Nanobody design against an ester cyclase from Chloroflexota

Target sequence: MNPEHNKAVVRRFYEALDANNADALAELVTADWENVDSALPPLRGPEGARALVASLKTAFPDYATTINLLVAEGDRVASYMTHTGTHTGPFSGLPATGKQATITASAIFTLRDGKISQNKVIFDAVGLFRQLGVIPA

Starting nanobody, numbered sequentially rather than by an antibody scheme: EVQLQESGGGLVQAGGSLRLSCAASGSIPDFYYMGWYRQAPGKQREVVAVISKDERPEYVDSVKGRFTISRDNAKNTVYLQMNSLKPEDTAVYYCNVWLSIFSFHTEWGKGTLVTVSS

Backbone model:
């Protein structure tokens, strides 16, 4: 798969997530998809993709992604993102705080046959919890 | 289930000191953070200080240099030494814990009232 096609799949991943489109996200991942996050439990397969959308949009209904950089190499795409949202639902056991947060994250996507087979995600979890007011600023 | 019990509050004159304690009981995991929070009348509850299991403290600016958080991991107890108290420190003080980096405990204790008179 060419690098521009792989980057387009990753853009559609973030678009589906921002749009609260669980079905679209599920179609972009392989049956054996694995989302590995430094701070959140791993998710697997198309049902894991649906769960990702549900959990983020429950906690942050206005969750939005700005892609700052995409770089493709072989079957991988590296992304650097800024995510924004207002914390109006439960998140990782934390009841809604009403606070707005802006965080940065990076992810390495592995693609296979035009679908995403793995995400490795690192995001600023401590920075998020500082902005939500549960860790000092 | 984790249960939290705060103690050590009271009435104190400005410039005085108090030491708060909070014991965690029940089914106790190794807490990632333990912390102190406060709620003044008519205000939202706010963080005061947290301390990691490696005993690294973090404070809000308004209490730096005056308050010291500490923890006793063997007793699952967190302390807040409050020195140079100001009337603005008047609040109900609550402790809480992180069950892991990803999981903040959802149930609060009763808190302990600190009143600082001018």
């Amino acid at each position: 798969m060419n690098p521009e096609h792989n980057k387009a799949v990753v853009r559609r991943f973030y678009e589906a997530l921002d749009a609260n489109n669980a079905d679209a996200l599920a179609e972009l991942v392989t049956a054996d998809w694995e989302n590995v996050d430094s701070a959140l439990p791993p998710l697997r397969g198309p049902e894991g993709a649906r769960a990702l959308v549900a959990s983020l949009k429950t906690a942050f209904p206005d969750y939005a992604t700005t892609i700052n950089l995409l770089v493709a190499e072989g079957d991988r795409v590296a992304s650097y993102m800024t995510h924004t949202g207002t914390h109006t639902g439960p998140f990782s056991g934390l009841p809604a705080t009403g606070k707005q947060a802006t965080i940065t994250a990076s992810a390495i996507f592995t693609l296979r046959d035009g679908k995403i087979s793995q995400n490795k995600v690192i995001f600023d979890a401590v920075g998020l919890f500082r902005q939500l007011g549960v860790i000092p600023a | 289930e984790v249960q939290l019990q705060e103690s050590g509050g009271g009435l104190v004159q400005a410039g005085g000191s108090l030491r708060l304690s909070c014991a965690a009981s029940g089914s106790i995991p190794d807490f990632y953070y333990m912390g102190w929070y406060r709620q003044a009348p008519g205000k939202q509850r706010e963080v005061v200080a947290v301390i990691s299991k490696d005993e690294r403290p973090e404070y809000v600016d308004s209490v730096k240099g005056r308050f010291t958080i500490s923890r006793d991991n063997a007793k699952n107890t967190v302390y807040l030494q409050m020195n140079s108290l100001k009337p603005e420190d008047t609040a109900v003080y609550y402790c809480n814990v992180w069950l892991s980096i990803f999981s903040f405990h959802t149930e609060w204790g009763k808190g302990t009232l600190v009143t600082v008179s001018s």

All structures and binding effects described here, however believable, are computed and not measured.

1. The first round makes Y32L and M34I in the binder's CDR1 and H105R in CDR3, replacing residues that have no lasting contact with the target. Predicted binding is improved, and all three mutations are kept. In a shifted pose, L32 lies against target F129, R105 grazes target G93, and I34 stays off the interface. Binder Y33 also reaches F129 and binder I101 meets target F123, while some other contacts lapse. Better hydrophobic cover of F129 is a likely reason, though no single mutation can be credited.

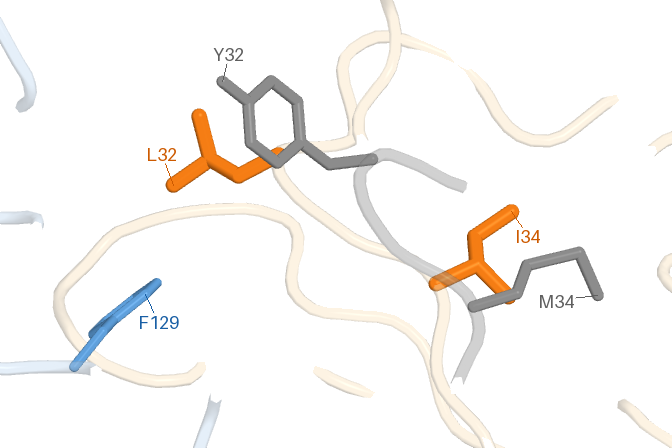
Y32L and M34I with target F129, showing old side chains in gray, new ones in orange and target residues in blue. Dashes in these pictures mark polar contacts in a single prediction; a bond that most other predictions lack is treated as absent in the text.

2. E58R in CDR2 comes with I101M and S103A in CDR3. E58 forms a salt bridge with target R130, I101 nestles among target L40, F123, A125, L128 and F129, and S103 brushes target S92. The predicted effect is negative, so the round 1 design stays. M101 retains its neighbors except L40, and A103 remains peripheral. R58 puts a positive charge beside target R130, and this switch from attraction to repulsion is the most plausible cost.

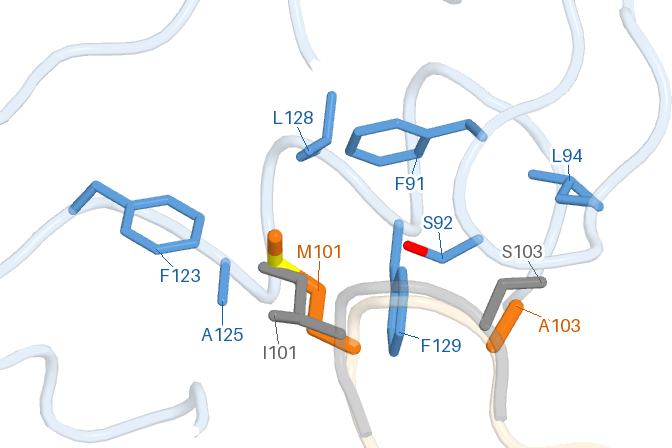
I101M and S103A with target residues including S92, F123, L128 and F129.

3. I34M reverts a noncontacting CDR1 position, while W98I and F102P alter CDR3. W98 touches target L94 and V134; F102 touches target L40 and F91 and makes a backbone hydrogen bond to target S92. Predicted binding is essentially unchanged, and nothing is carried forward. The binder moves, placing I98 against target F129, V134 and I135 and leaving P102 just within reach of L40. Binder S103 gains target L40 and P41, but L32 and Y33 leave target F129, so gains and losses may cancel.

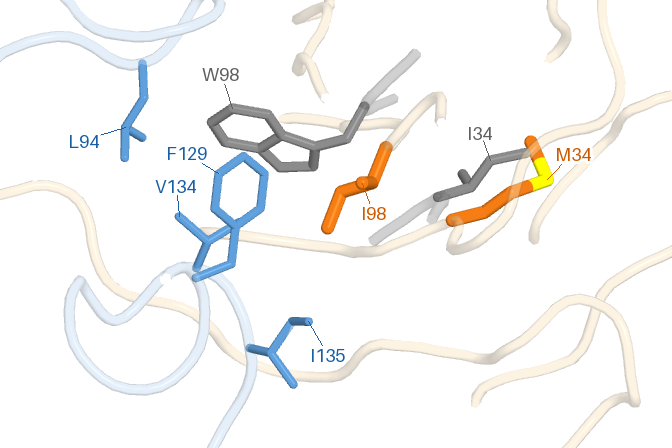
W98I and I34M with target L94, F129, V134 and I135.

4. Y33H alone replaces the CDR1 tyrosine that rests on target F129 and I135. By the score, the variant is far inferior to the best design so far and is dropped. No reliable pose emerges, so its contacts are unknown. The smaller, more polar histidine ring probably covers this hydrophobic patch poorly.

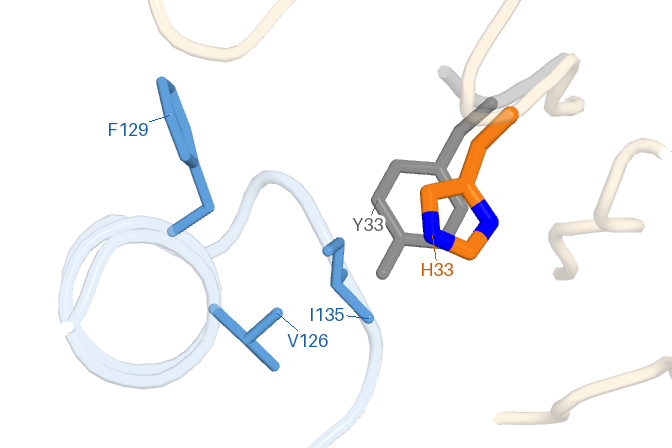
Y33H with target V126, F129 and I135.

5. I101G removes the CDR3 side chain lying among target L40, F123, A125, L128 and F129. The predicted effect is about neutral, and isoleucine stays. G101 only skims target A39, L40 and P41, while binder F104 gains target L94. That gain may compensate, but the result suggests that even a well-surrounded side chain can be dispensable.

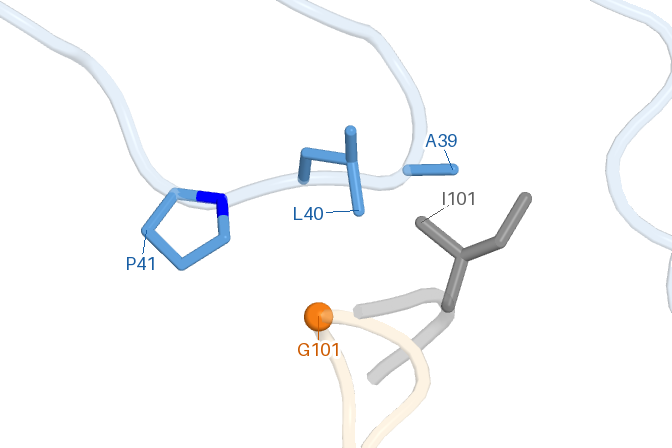
I101G with target A39, L40 and P41, the old binder overlaid on the new pose.

6. Y33R puts arginine in place of the CDR1 ring that contacts target F129 and I135. Predicted binding is sharply reduced, and the mutation is discarded. The binder cannot be placed with confidence. Together with the histidine result, this suggests that the patch favors a broad, uncharged aromatic face, which a long, charged side chain cannot supply.

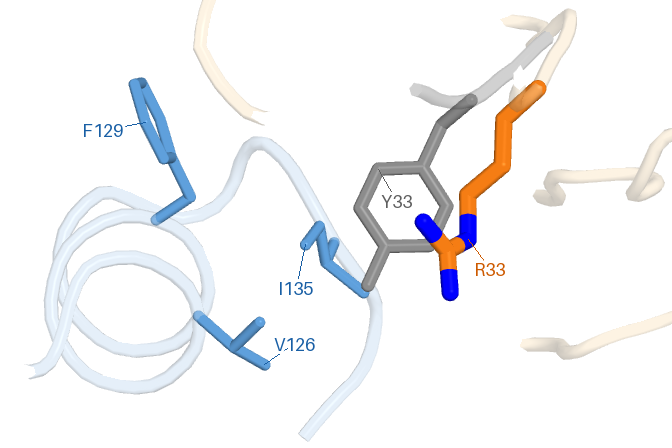
Y33R with target V126, F129 and I135.

7. Y33V, W98V and R105I introduce branched aliphatic residues into CDR1 and CDR3. Y33 covers target F129 and I135, W98 meets target L94 and V134, and R105 grazes target G93. The predicted effect is strongly negative, leaving the round 1 design in place. There is no dependable pose to inspect. Losing Y33 could suffice, given its single mutations, but the other changes may contribute.

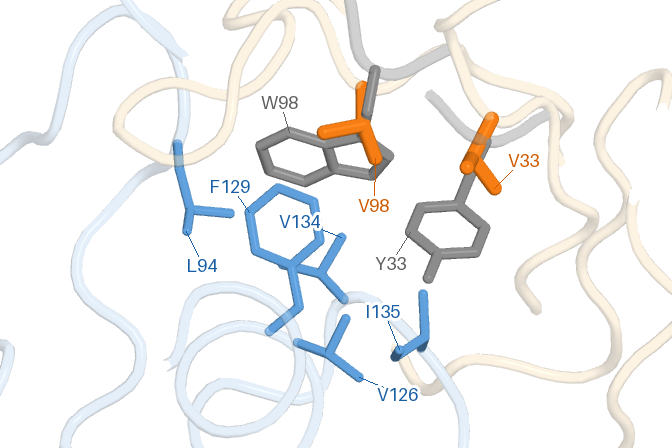
Y33V and W98V overlaid on the earlier pose, with target L94, F129, V134 and I135.

8. F102P is now made alone, removing the CDR3 phenylalanine that touches target L40 and F91 and has a backbone hydrogen bond to target S92. The variant is superior by the score and becomes the best design so far. The pose changes: P102 meets target P42, binder S103 gains target L40 and P41, and framework Y37 settles against target V134. Binder I101 withdraws from target F123, L128 and F129. Proline restricts the backbone and may favor a loop shape that fits better, a benefit apparently offset by its companions in round 3.

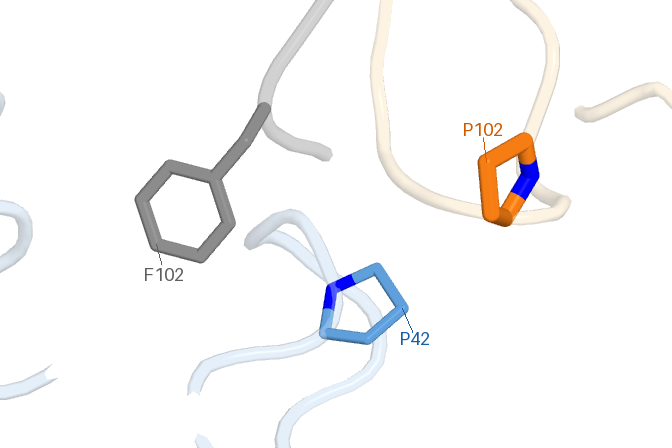
F102P with target P42, the old binder overlaid on the new pose.

9. V50D in CDR2 joins S100E and F104Y in CDR3. V50 sits on target I135 and P136, and S100 brushes target S38. F104 contacts target S38, A39, F123, A125 and F129, with backbone hydrogen bonds to S38 and S92. Predicted binding is greatly reduced, and the set is rejected. Without a trustworthy pose the cause is uncertain, but burying aspartate's charge or tyrosine's hydroxyl against nonpolar residues could be costly.

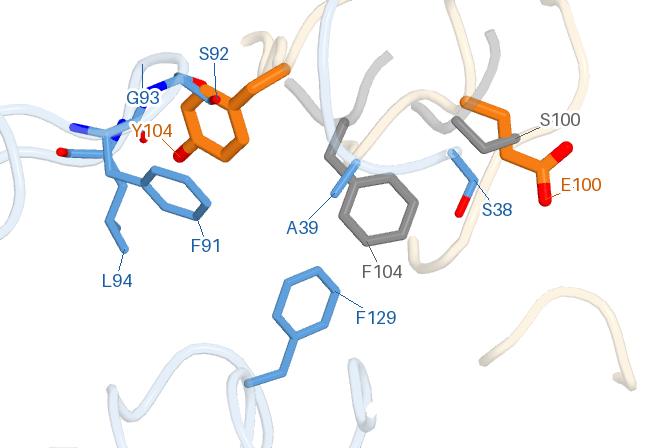
F104Y and S100E overlaid on the earlier pose, with target residues including S38, A39, S92 and F129.

10. L32T in CDR1 is combined with W98Q and R105Q in CDR3. L32 and W98 both touch target F129, W98 also reaches target L94 and V134, and R105 lies against target S92. The result is far inferior by the score, so the round 8 design stands. In an altered pose, Q98 still meets F129 and V134, but T32 and Q105 lose steady contact, and binder S103 leaves target L40 and P41. More polar surroundings for F129 probably account for part of the loss.

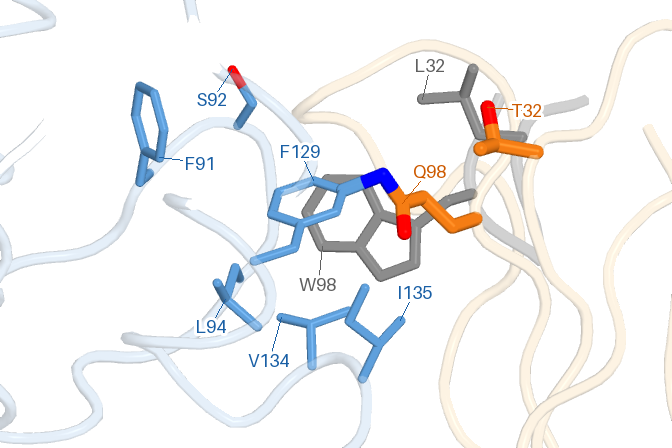
W98Q and L32T with target residues including L94, F129 and V134.

11. This round makes Y33N, S100T and F104V. Y33 covers target F129 and I135, S100 skims target S38, and F104 spans target S38, A39, F123, A125 and F129. A large negative effect is predicted, and none is kept. N33 only grazes target V134 and I135, T100 makes no stable contact, and binder V47 and V50 lose I135. V104 retains target A39 and F129 and has backbone hydrogen bonds to A39 and S92, making the missing tyrosine the likelier cause.

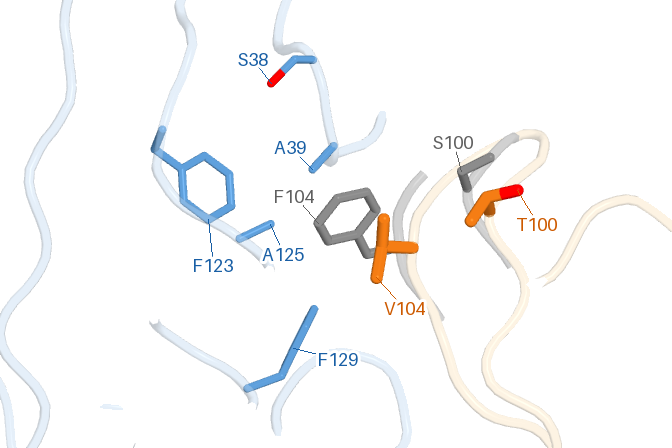
F104V and S100T with target S38, A39, F123, A125 and F129.

12. L32I, E58M and S103G change each CDR. L32 touches target F129, E58 pairs with target R130, and S103 rests on target L40 and P41. Predicted binding is much reduced, and the variant is set aside. With the binder repositioned, I32 keeps F129, M58 lies on target I135 and P136, and G103 has no lasting contact. Methionine cannot form the salt bridge, a likely penalty, although binder F104 also loses its backbone hydrogen bond to target S92.

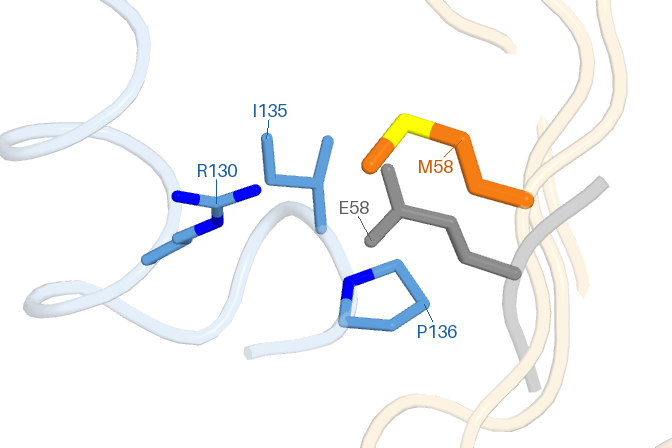
E58M with target R130, I135 and P136.

13. Y33Q, Y59R and S103H replace the CDR1 ring on target F129 and I135, a CDR2 tyrosine at the edge of target P136, and the CDR3 serine on target L40 and P41. By the score this is far inferior, and the round 8 design remains. The modelled placement is too uncertain to interpret. The outcome matches the other Y33 replacements, though a bulkier residue at binder position 103 might also crowd the target loop.

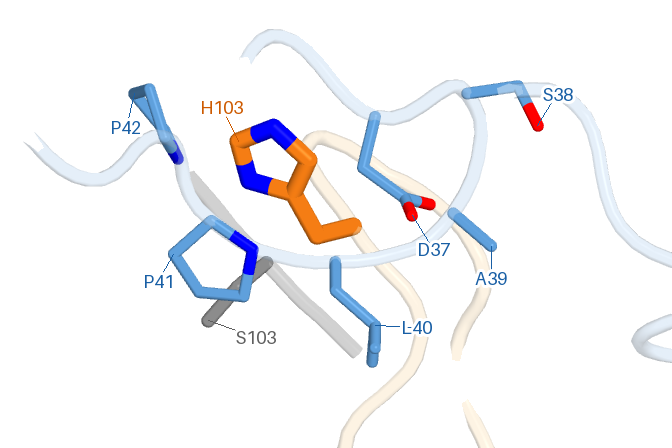
S103H with the target stretch from D37 to P42.

14. W98I, F104I and T106F redistribute bulk within CDR3. W98 touches target L94, F129 and V134, and F104 reaches from target S38 and A39 to F123, A125 and F129. T106 lies on target G93 and shares a backbone hydrogen bond with target S92. The predicted effect is positive, and all three are carried forward. F106 preserves those interactions and adds target F91, L94, F129 and V134. I98 and I104 both touch F129, and I104 makes backbone hydrogen bonds to target A39 and S92. The new ring seems to take over surface vacated by tryptophan, so the mutations may work as a set.

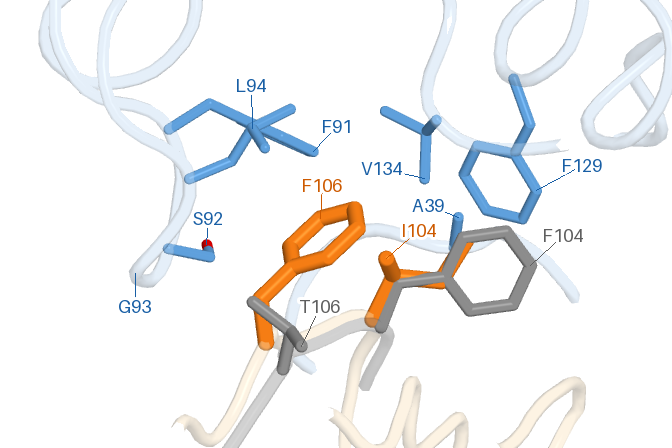
F104I and T106F with target residues including A39, F91, L94, F129 and V134.

15. S100G removes a CDR3 side chain that now has no persistent target contact. Predicted binding is about unchanged, and the round 14 design is retained. G100 is likewise away from the target, and binder I104 picks up target F91 without evident benefit. The serine side chain appears to contribute little.

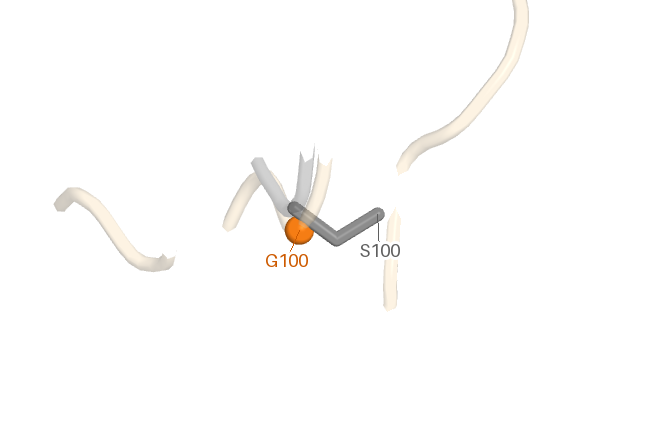
S100G, with no target residue near enough to be drawn.

16. I104P, R105K and F106P rewrite a continuous stretch of CDR3. I104 has backbone hydrogen bonds to target A39 and S92, R105 leans on S92, and F106 bonds to S92 while contacting target F91, G93, L94, F129 and V134. The predicted effect is heavily negative, and the mutations are dropped. The pose shifts, P104 disengages, K105 meets target G93, and P106 scarcely reaches it. Proline lacks a backbone NH and constrains the chain, so it probably disrupts this hydrogen-bonded stretch, on top of the loss of the aromatic ring.

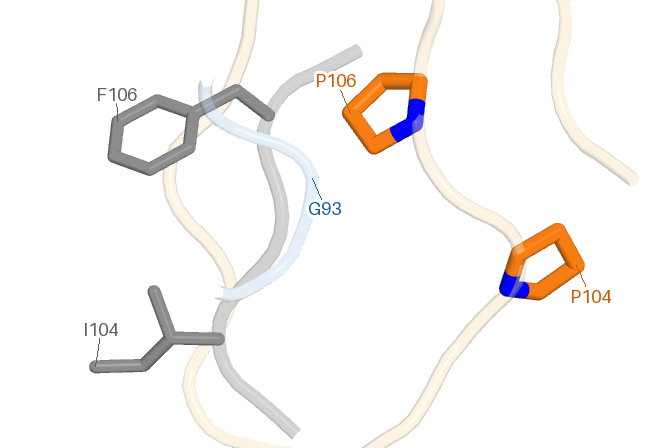
F106P and I104P with target G93, the old binder overlaid on the new pose.

17. L32R in CDR1 accompanies E58L and Y59K in CDR2. L32 contacts target F129, E58 pairs with target R130 and touches target P136, and Y59 brushes P136. Predicted binding is reduced, so the best design so far is still that of round 14. R32 stays on F129, and L58 and K59 stay by P136, but the salt bridge is gone and binder V50 loses P136. The missing charge pair is a reasonable explanation, shared with rounds 2 and 12, though none isolates it.

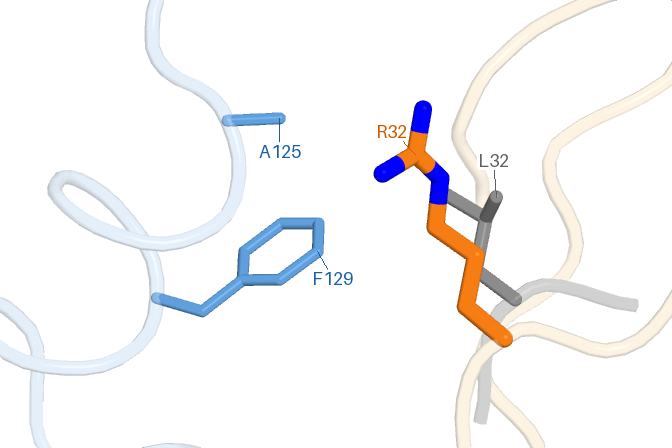
L32R with target A125 and F129.

18. K53G in CDR2 is made with S100G and S103G in CDR3. Of the old residues only S103 has steady contacts, with target L40 and P41. Predicted binding is improved, and the three glycines are kept. G103 lightly touches target A39, L40 and P41, while binder P102 gains P41, I104 gains target F91, and R105 leaves target S92. Glycine may let the loop settle around the proline. However, S100G alone is neutral, S103G also appears in the much poorer round 12 variant, and contacts do not explain any role for K53G.

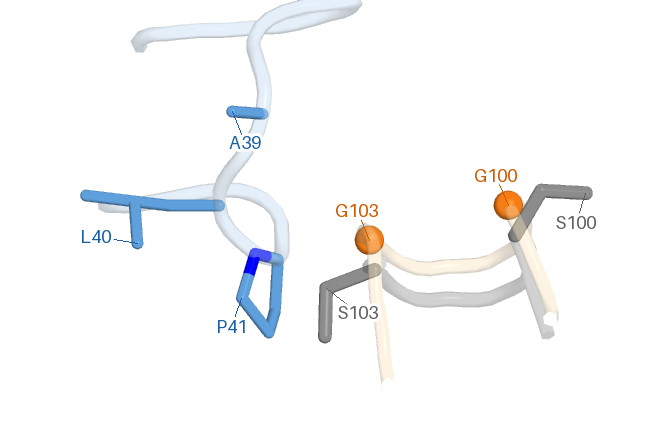
S103G and S100G with target A39, L40 and P41.

The round 18 design is the best overall, far superior to the start by the score, and its interface is predicted with confidence. It carries Y32L, M34I, K53G, W98I, S100G, F102P, S103G, F104I, H105R and T106F.

Final sequence: EVQLQESGGGLVQAGGSLRLSCAASGSIPDFLYIGWYRQAPGKQREVVAVISGDERPEYVDSVKGRFTISRDNAKNTVYLQMNSLKPEDTAVYYCNVILGIPGIRFEWGKGTLVTVSS

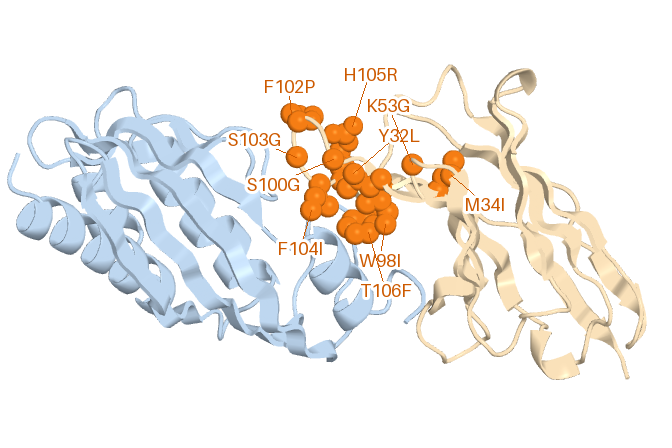
The final complex, with the target pale blue, the binder pale orange and side chains that differ from the start as orange spheres.

The predictions favor a binder that surrounds target F129 with hydrophobic side chains, here L32, Y33, I98, I104 and F106. Tyrosine at 33 has the firmest support, since both single replacements sharply reduce predicted binding. Isoleucines at 98 and 104 with phenylalanine at 106 are supported as a group. Binder Y37, V47, V50 and V60 offer a largely nonpolar surface to target V134 through P136, and glutamate is favored at 58, opposite target R130.

In CDR3, the predictions favor proline at 102, possibly helped by nearby glycines, and a backbone at 104 and 106 that can hydrogen bond to target A39 and S92. They argue against replacing Y33 and, on the weaker evidence of combined mutations, against removing or reversing the charge at 58, placing polar or charged residues at 32, 50 or 98, and putting proline at 104 or 106.